# Fitting a minibinder to a bAvd-like domain

A methionine sits at the center of this helical binding site, offering a flexible, oily side chain for a binder to close around. Other hydrophobic residues lie beside it, and charged ones line the edges. The target is a bAvd-like domain-containing protein, and its partner is a 92-residue minibinder. None of these binders was made or tested; all structures and binding effects are predictions.

Target sequence: MDNLQLRQRIVRSMIRVSERTANMRKPEKFEYRKHMTAAFMDMLELCIEANRARGSRRAELQNKMDTKLDVLRSLVDTAVSPEDRLISPGLHEIWSKELNEIGRMLGGWKKSNE

Starting binder: SFDKFFKKLFRMIELVAEESENPDESLLLILEILKFLIENGFVEDIKPNMDELFKKLASLAKTEKSRKFLEEVKEVFEEKEEEEEEEEEEEE

The predicted pose of the binder on its target:
Amino acid sequence: MDNLQLRQRIVRSMIRVSERTANMRKPEKFEYRKHMTAAFMDMLELCIEANRARGSRRAELQNKMDTKLDVLRSLVDTAVSPEDRLISPGLHEIWSKELNEIGRMLGGWKKSNE
Amino acid sequence: SFDKFFKKLFRMIELVAEESENPDESLLLILEILKFLIENGFVEDIKPNMDELFKKLASLAKTEKSRKFLEEVKEVFEEKEEEEEEEEEEEE
């Protein structure tokens, strides 16, 4: 199965997440957006490589994508925390749903390996 | 590392270049990412090698759509470079 839809979703989510915070005034928000972007790009690289791989190598790369997805979830959770308050609870919910959709698509892809 | 966007881009470009199916759609996604990075100022580690990156992307852009988008990305980069030069001069 061609995973173009998953690749497109990853890129769109990366762009949407960053656009919602583009004019943030605090220096830590720039670094936060940079970390989010890096994790999305790592996941996309893994996705492209996994698409070309087969068997246990593909499964290994897909598991690494899950790890990057967990990094993104942690970054979103930290951003809404009382200590940082980089995003609102409403935005946290929107971004969490975006990441959950990526997770569902990845899970479906992993099942197709069998 | 999260500070090395050039390395991530170049790796993705290499993977796309080896792709036998739909390489142009993957290239368009990479161009969208590069435009995004330029617009958001995430290009400090990319700038020293931007000409090399553009040359590599140009060698893979086989359709009018991808060629046009590559030119758009180049224009965005040139505009951002002019803005940064003005800001740096004002700080001094």
């Amino acid at each position: 199965m061609d995973n173009l839809q998953l690749r497109q979703r990853i890129v769109r989510s990366m762009i949407r997440v960053s656009e919602r915070t583009a004019n943030m005034r605090k220096p830590e928000k720039f670094e936060y957006r940079k970390h989010m972007t890096a994790a999305f790009m790592d996941m996309l690289e893994l996705c492209i490589e996994a698409n070309r791989a087969r068997g246990s190598r593909r499964a290994e790369l897909q598991n690494k994508m899950d790890t990057k997805l967990d990094v993104l979830r942690s970054l979103v959770d930290t951003a809404v925390s009382p200590e940082d308050r980089l995003i609102s609870p409403g935005l946290h919910e929107i971004w969490s749903k975006e990441l959950n959709e990526i997770g569902r698509m990845l899970g479906g892809w992993k099942k197709s390996n069998e | 590392s999260f500070d090395k966007f050039f390395k991530k881009l170049f790796r993705m470009i290499e993977l796309v270049a080896e792709e036998s199916e739909n390489p142009d759609e993957s290239l368009l996604l990479i161009l969208e990412i590069l435009k995004f990075l330029i617009e958001n100022g995430f290009v400090e580690d990319i700038k020293p090698n931007m000409d090399e990156l553009f040359k590599k992307l140009a060698s893979l852009a086989k359709t009018e759509k991808s060629r046009k988008f590559l030119e758009e990305v180049k224009e965005v980069f040139e505009e951002k470079e002019e803005e940064e030069e003005e800001e740096e001069e004002e700080e001094e």

The binder's first two helices meet over that methionine, target Met41. Each design adds substitutions to the template, meaning the best binder so far.

## 1. R11K+E32M+I33F

R11K+E32M+I33F scores far below the starting binder. Originally, binder Arg11 pairs with target Glu49, Glu32 touches target Ile15, and Ile33 nestles among target Val11, Met14 and Met41. Phenylalanine may crowd that patch, but the variant has no reliable bound structure to check.

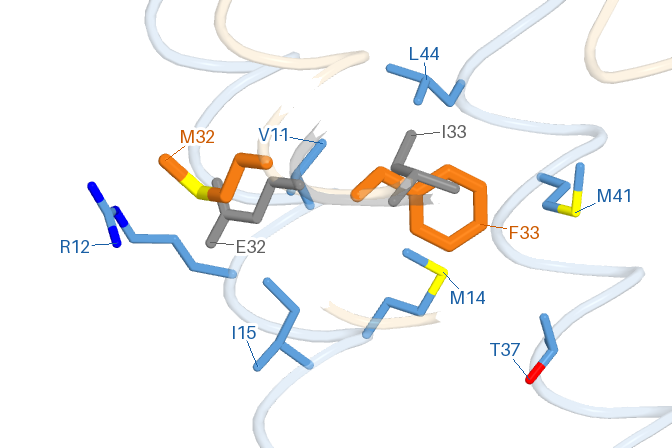
I33F and E32M, old side chains in gray and new in orange, with target Val11, Met14, Ile15 and Met41 in blue. These views use one predicted model apiece and draw its polar contacts as dashes; the description keeps to bonds found in a majority of the models.

## 2. K8Y+E18I+E25D

The predicted effect of K8Y+E18I+E25D is strongly negative, and the binder's placement becomes uncertain. Helix 1 gives up the charges that pair Lys8 with target Asp42 and Glu18 with target Arg52. Binder Glu25, which rests on target Leu4, also gets shorter. Any of these could contribute.

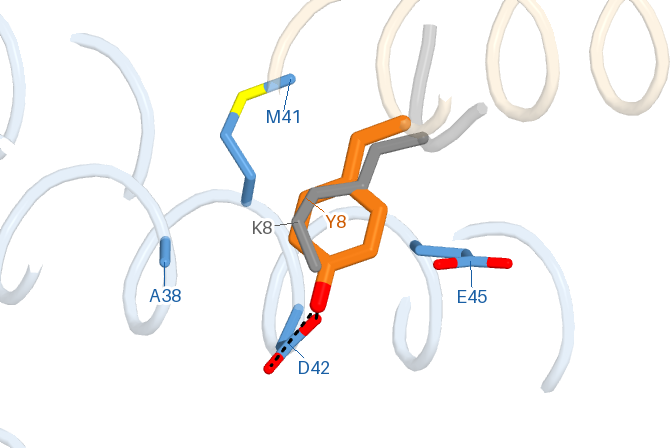
K8Y beside target Ala38, Met41, Asp42 and Glu45.

## 3. K8D+E19R+N40D

K8D+E19R+N40D comes out far behind in the prediction, with no dependable docking. Binder Lys8 and Glu19 normally form salt bridges with target Asp42 and Arg7, so reversing their charges probably turns attraction into repulsion. Binder Asn40's hydrogen bond to target Arg33 may also be affected.

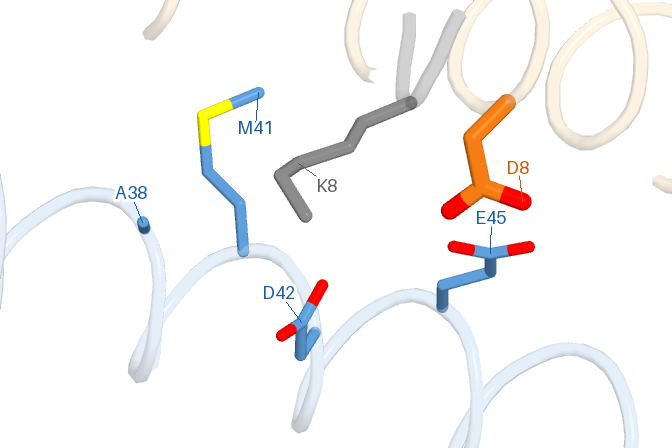
K8D overlaid on the template's pose, near target Met41 and Asp42.

## 4. F2L+M12Y

With F2L+M12Y, the design scores far below the template and cannot be placed reliably. Binder Phe2 has no steady contact here, whereas Met12 lies against target Met41, Leu44, Glu45 and Ile48. A rigid, polar-tipped tyrosine may fit poorly where methionine can bend.

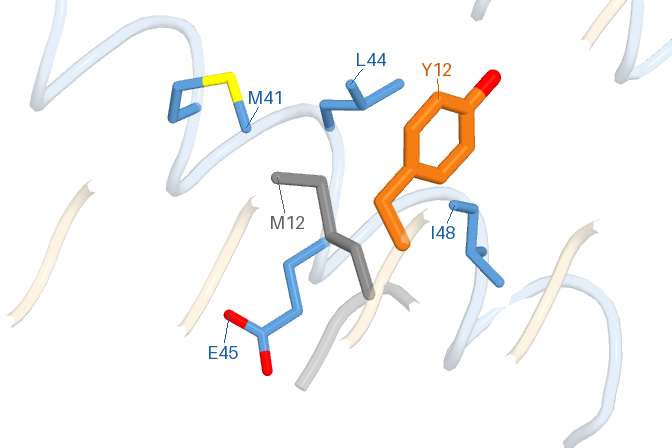
M12Y among target Met41, Leu44, Glu45 and Ile48.

## 5. E18K+N22I

E18K+N22I comes out ahead in the prediction. At the end of binder helix 1, Lys18 still leans on target Arg52 but trades glutamate's salt bridge for a backbone hydrogen bond. Binder loop position 22 has no steady contact before or after. That salt bridge seems dispensable, though the contacts do not clearly explain the gain. Both substitutions join the template.

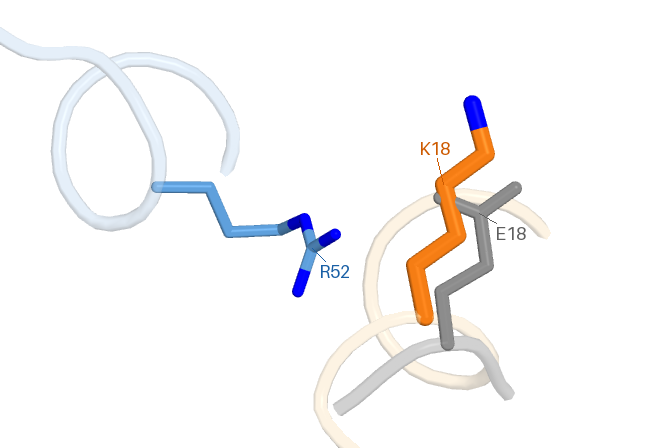
E18K next to target Arg52.

## 6. K4E+S26D+K80E

For K4E+S26D+K80E, the predicted effect is negative. Binder Asp26 replaces serine's hydrogen bond to target Arg7 with a salt bridge, while binder Glu19 loses its own bridge to that arginine. The acids may be competing for one partner. Binder positions 4 and 80 make no steady contact, but their charge reversals could also matter.

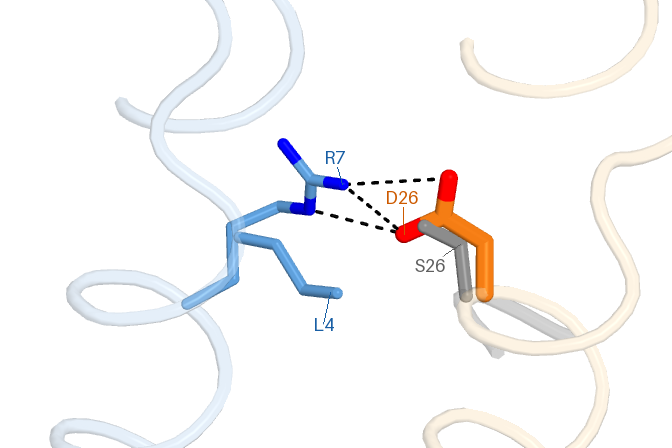
S26D with target Leu4 and Arg7.

## 7. F5L+I22T+F42I

F5L+I22T+F42I scores far below the template. Binder Phe5 spans target Lys34, Thr37, Ala38 and Met41, while leucine reaches only Met41. Binder Phe42 covers target Phe30, Arg33 and Lys34, while isoleucine keeps only Arg33. Binder Thr22 makes no steady contact. The broad rings probably cover this helix in a way smaller side chains cannot.

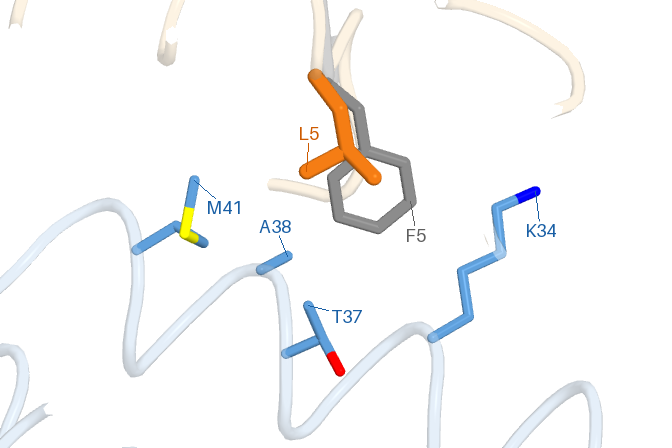
F5L against target Lys34, Thr37, Ala38 and Met41.

## 8. S26K+F42Q

The prediction puts S26K+F42Q far behind, without a trustworthy bound structure. Binder Lys26 brings a positive charge to where serine hydrogen-bonds with target Arg7, and Gln42 replaces the ring beside target Phe30 with a polar amide. Repulsion and lost packing are both plausible.

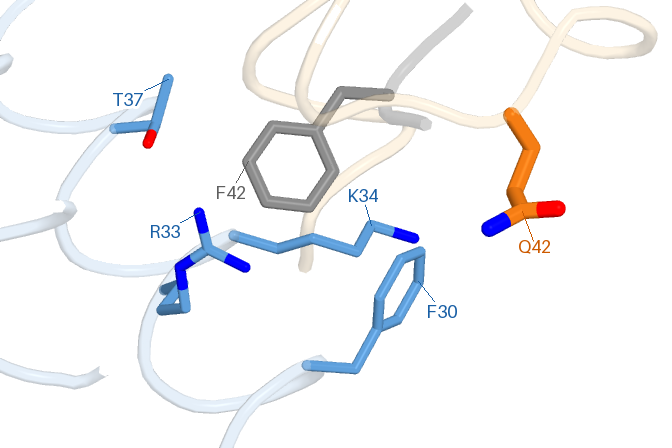
F42Q overlaid on the template's pose, by target Phe30, Arg33 and Lys34.

## 9. I22H+D45E

I22H+D45E has a large negative predicted effect. Unlike isoleucine, binder His22 hydrogen-bonds to target Asp2 and touches Leu4, while binder position 45 remains unengaged. Elsewhere, binder Lys8, Val16 and Phe36 lose contact with target Ala38, Ile48 and Thr37, respectively. The new contacts at the edge may come at the expense of the overall fit.

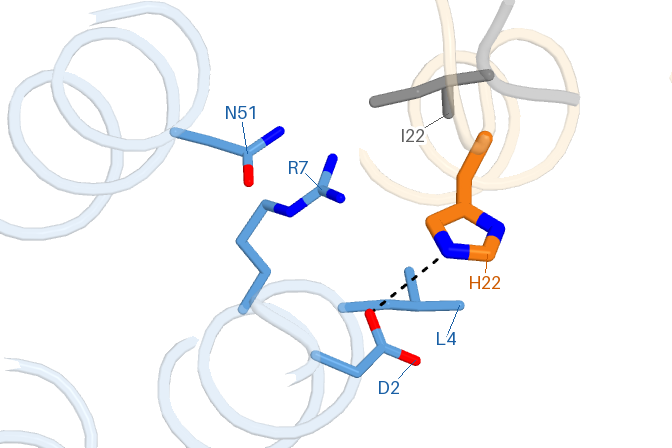
I22H near target Asp2, Leu4, Arg7 and Asn51.

## 10. M12Y+L15Y

M12Y+L15Y scores far below the template, and its docking is unresolved. Binder Met12 and Leu15 sit a helical turn apart, both touching target Ile48. Tyrosines may be too bulky here. This echoes design 4, although neither design isolates M12Y.

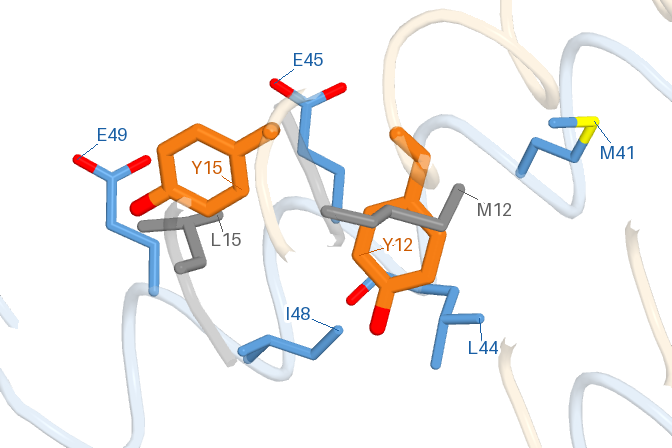
M12Y and L15Y overlaid on the template's pose, facing target Leu44, Glu45, Ile48 and Glu49.

## 11. M12L+F36I

M12L+F36I lands far behind in the prediction. Binder Leu12 keeps most of methionine's contacts, losing target Ile48. On helix 2, Phe36 reaches target Met14, Ile15, Ser18 and Thr37, but isoleucine touches only Ile15. The missing ring looks like the greater cost.

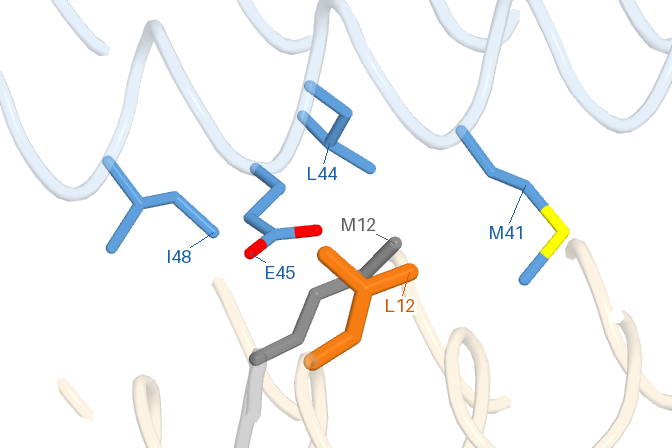
M12L with target Met41, Leu44, Glu45 and Ile48.

## 12. M12L+S26D+I33T

M12L+S26D+I33T scores about level with the template, which is retained. Binder Leu12 touches only target Leu44 and Glu45, and Thr33 keeps target Met14 and Met41 but loses Val11. Binder Asp26 again pairs with target Arg7, and this time Glu19 switches to target Arg52. The added charge pairing may offset the thinner packing.

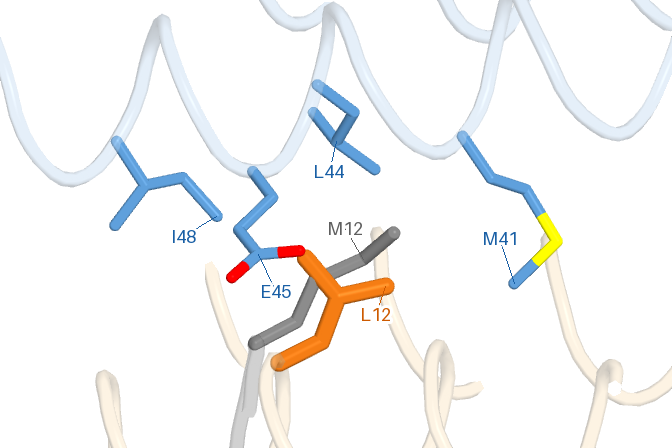
M12L facing target Met41, Leu44, Glu45 and Ile48.

## 13. L29A+N40F+F42W

The predicted effect of L29A+N40F+F42W is sharply negative, leaving no clear binding position. Alanine probably cannot match binder Leu29's reach across target Arg7, Gln8 and Val11. Binder Phe40 lacks the amide of asparagine, which hydrogen-bonds to target Ser18 and Arg33, and Trp42 may be oversized.

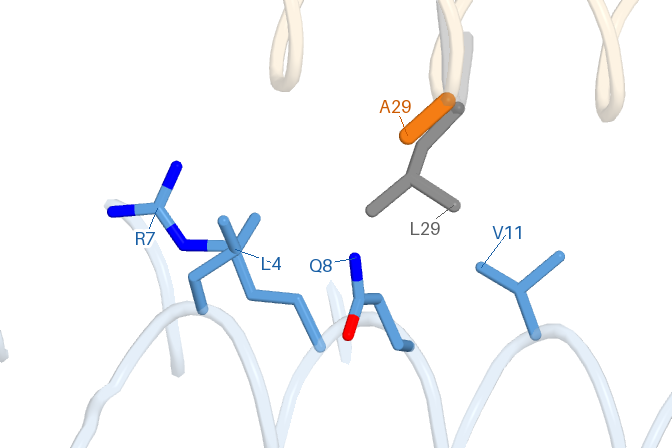
L29A overlaid on the template's pose, near target Arg7, Gln8 and Val11.

## 14. E19F+E32K+F42D

E19F+E32K+F42D scores far below the template and yields no convincing complex. The binder loses the acid that pairs with target Arg7, reverses a charge beside target Ile15, and swaps the ring against target Phe30 for a small acid. Nearby target Arg33 and Lys34 might welcome that acid, but apparently not enough to compensate.

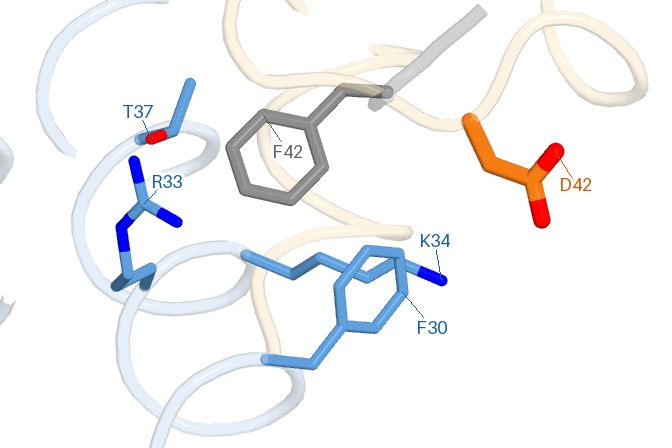
F42D overlaid on the template's pose, beside target Phe30, Arg33 and Lys34.

## 15. M12L+P23K+S59K

M12L+P23K+S59K scores above the template. Binder Leu12 holds target Leu44 and Glu45 while releasing Met41 and Ile48. Binder positions 23 and 59 have no steady contact before or after, yet Ile22 now settles onto target Leu4 and Arg7. Replacing the neighboring proline may let the loop adjust, though no substitution is tested alone. All three are carried forward.

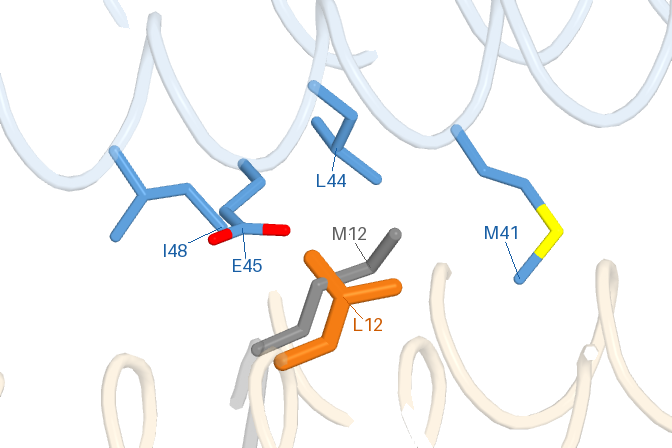
M12L alongside target Met41, Leu44, Glu45 and Ile48.

## 16. V16F+I33S+F42L

V16F+I33S+F42L comes out far behind in the prediction, with its placement in doubt. Binder Val16 only grazes target Ile48, and a ring may not fit there. Binder Ser33 and Leu42 both offer less hydrophobic surface, probably weakening the packing around target Met14 and Phe30.

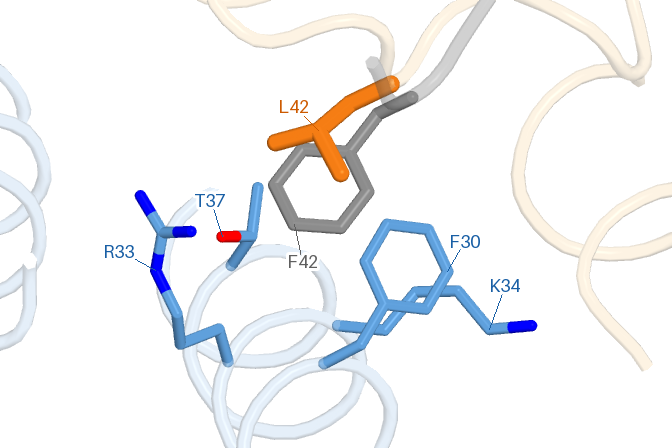
F42L overlaid on the template's pose, with target Phe30, Arg33 and Lys34.

## What this target wants

The best binder is design 15, which carries E18K+N22I from design 5 plus M12L+P23K+S59K. It scores far above the start, and its interface is predicted with confidence.

Final binder: SFDKFFKKLFRLIELVAKESEIKDESLLLILEILKFLIENGFVEDIKPNMDELFKKLAKLAKTEKSRKFLEEVKEVFEEKEEEEEEEEEEEE

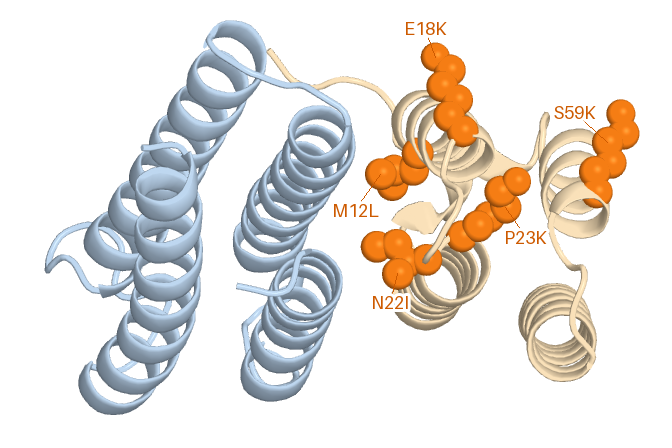
The final complex, target in pale blue and binder in pale orange, with side chains that differ from the start as orange spheres.

The predictions favor a hydrophobic center, with binder Phe5, Leu9, Ile33 and Leu37 around target Met41, and binder Leu29 against target Val11. They favor phenylalanine at binder positions 5, 36 and 42, where the rings spread across the target's helices. Binder positions 12 and 15 suit medium-sized, nonaromatic side chains such as leucine, and loop residue Ile22 can add packing on target Leu4 and Arg7.

Around the rim, they favor complementary partners: binder Lys8 for target Asp42, Arg11 for target Glu45 and Glu49, Glu19 and Ser26 for target Arg7, and Asn40 for target Arg33. Target Arg52 does not appear to need a salt bridge.

Because the substitutions come in groups, lessons about single positions remain inferences. Still, the predictions argue against shrinking the interface phenylalanines, putting tyrosine at binder position 12, or placing like charges opposite target Arg7 and Asp42. They also give little reason to add a polar contact at the edge if it costs packing elsewhere.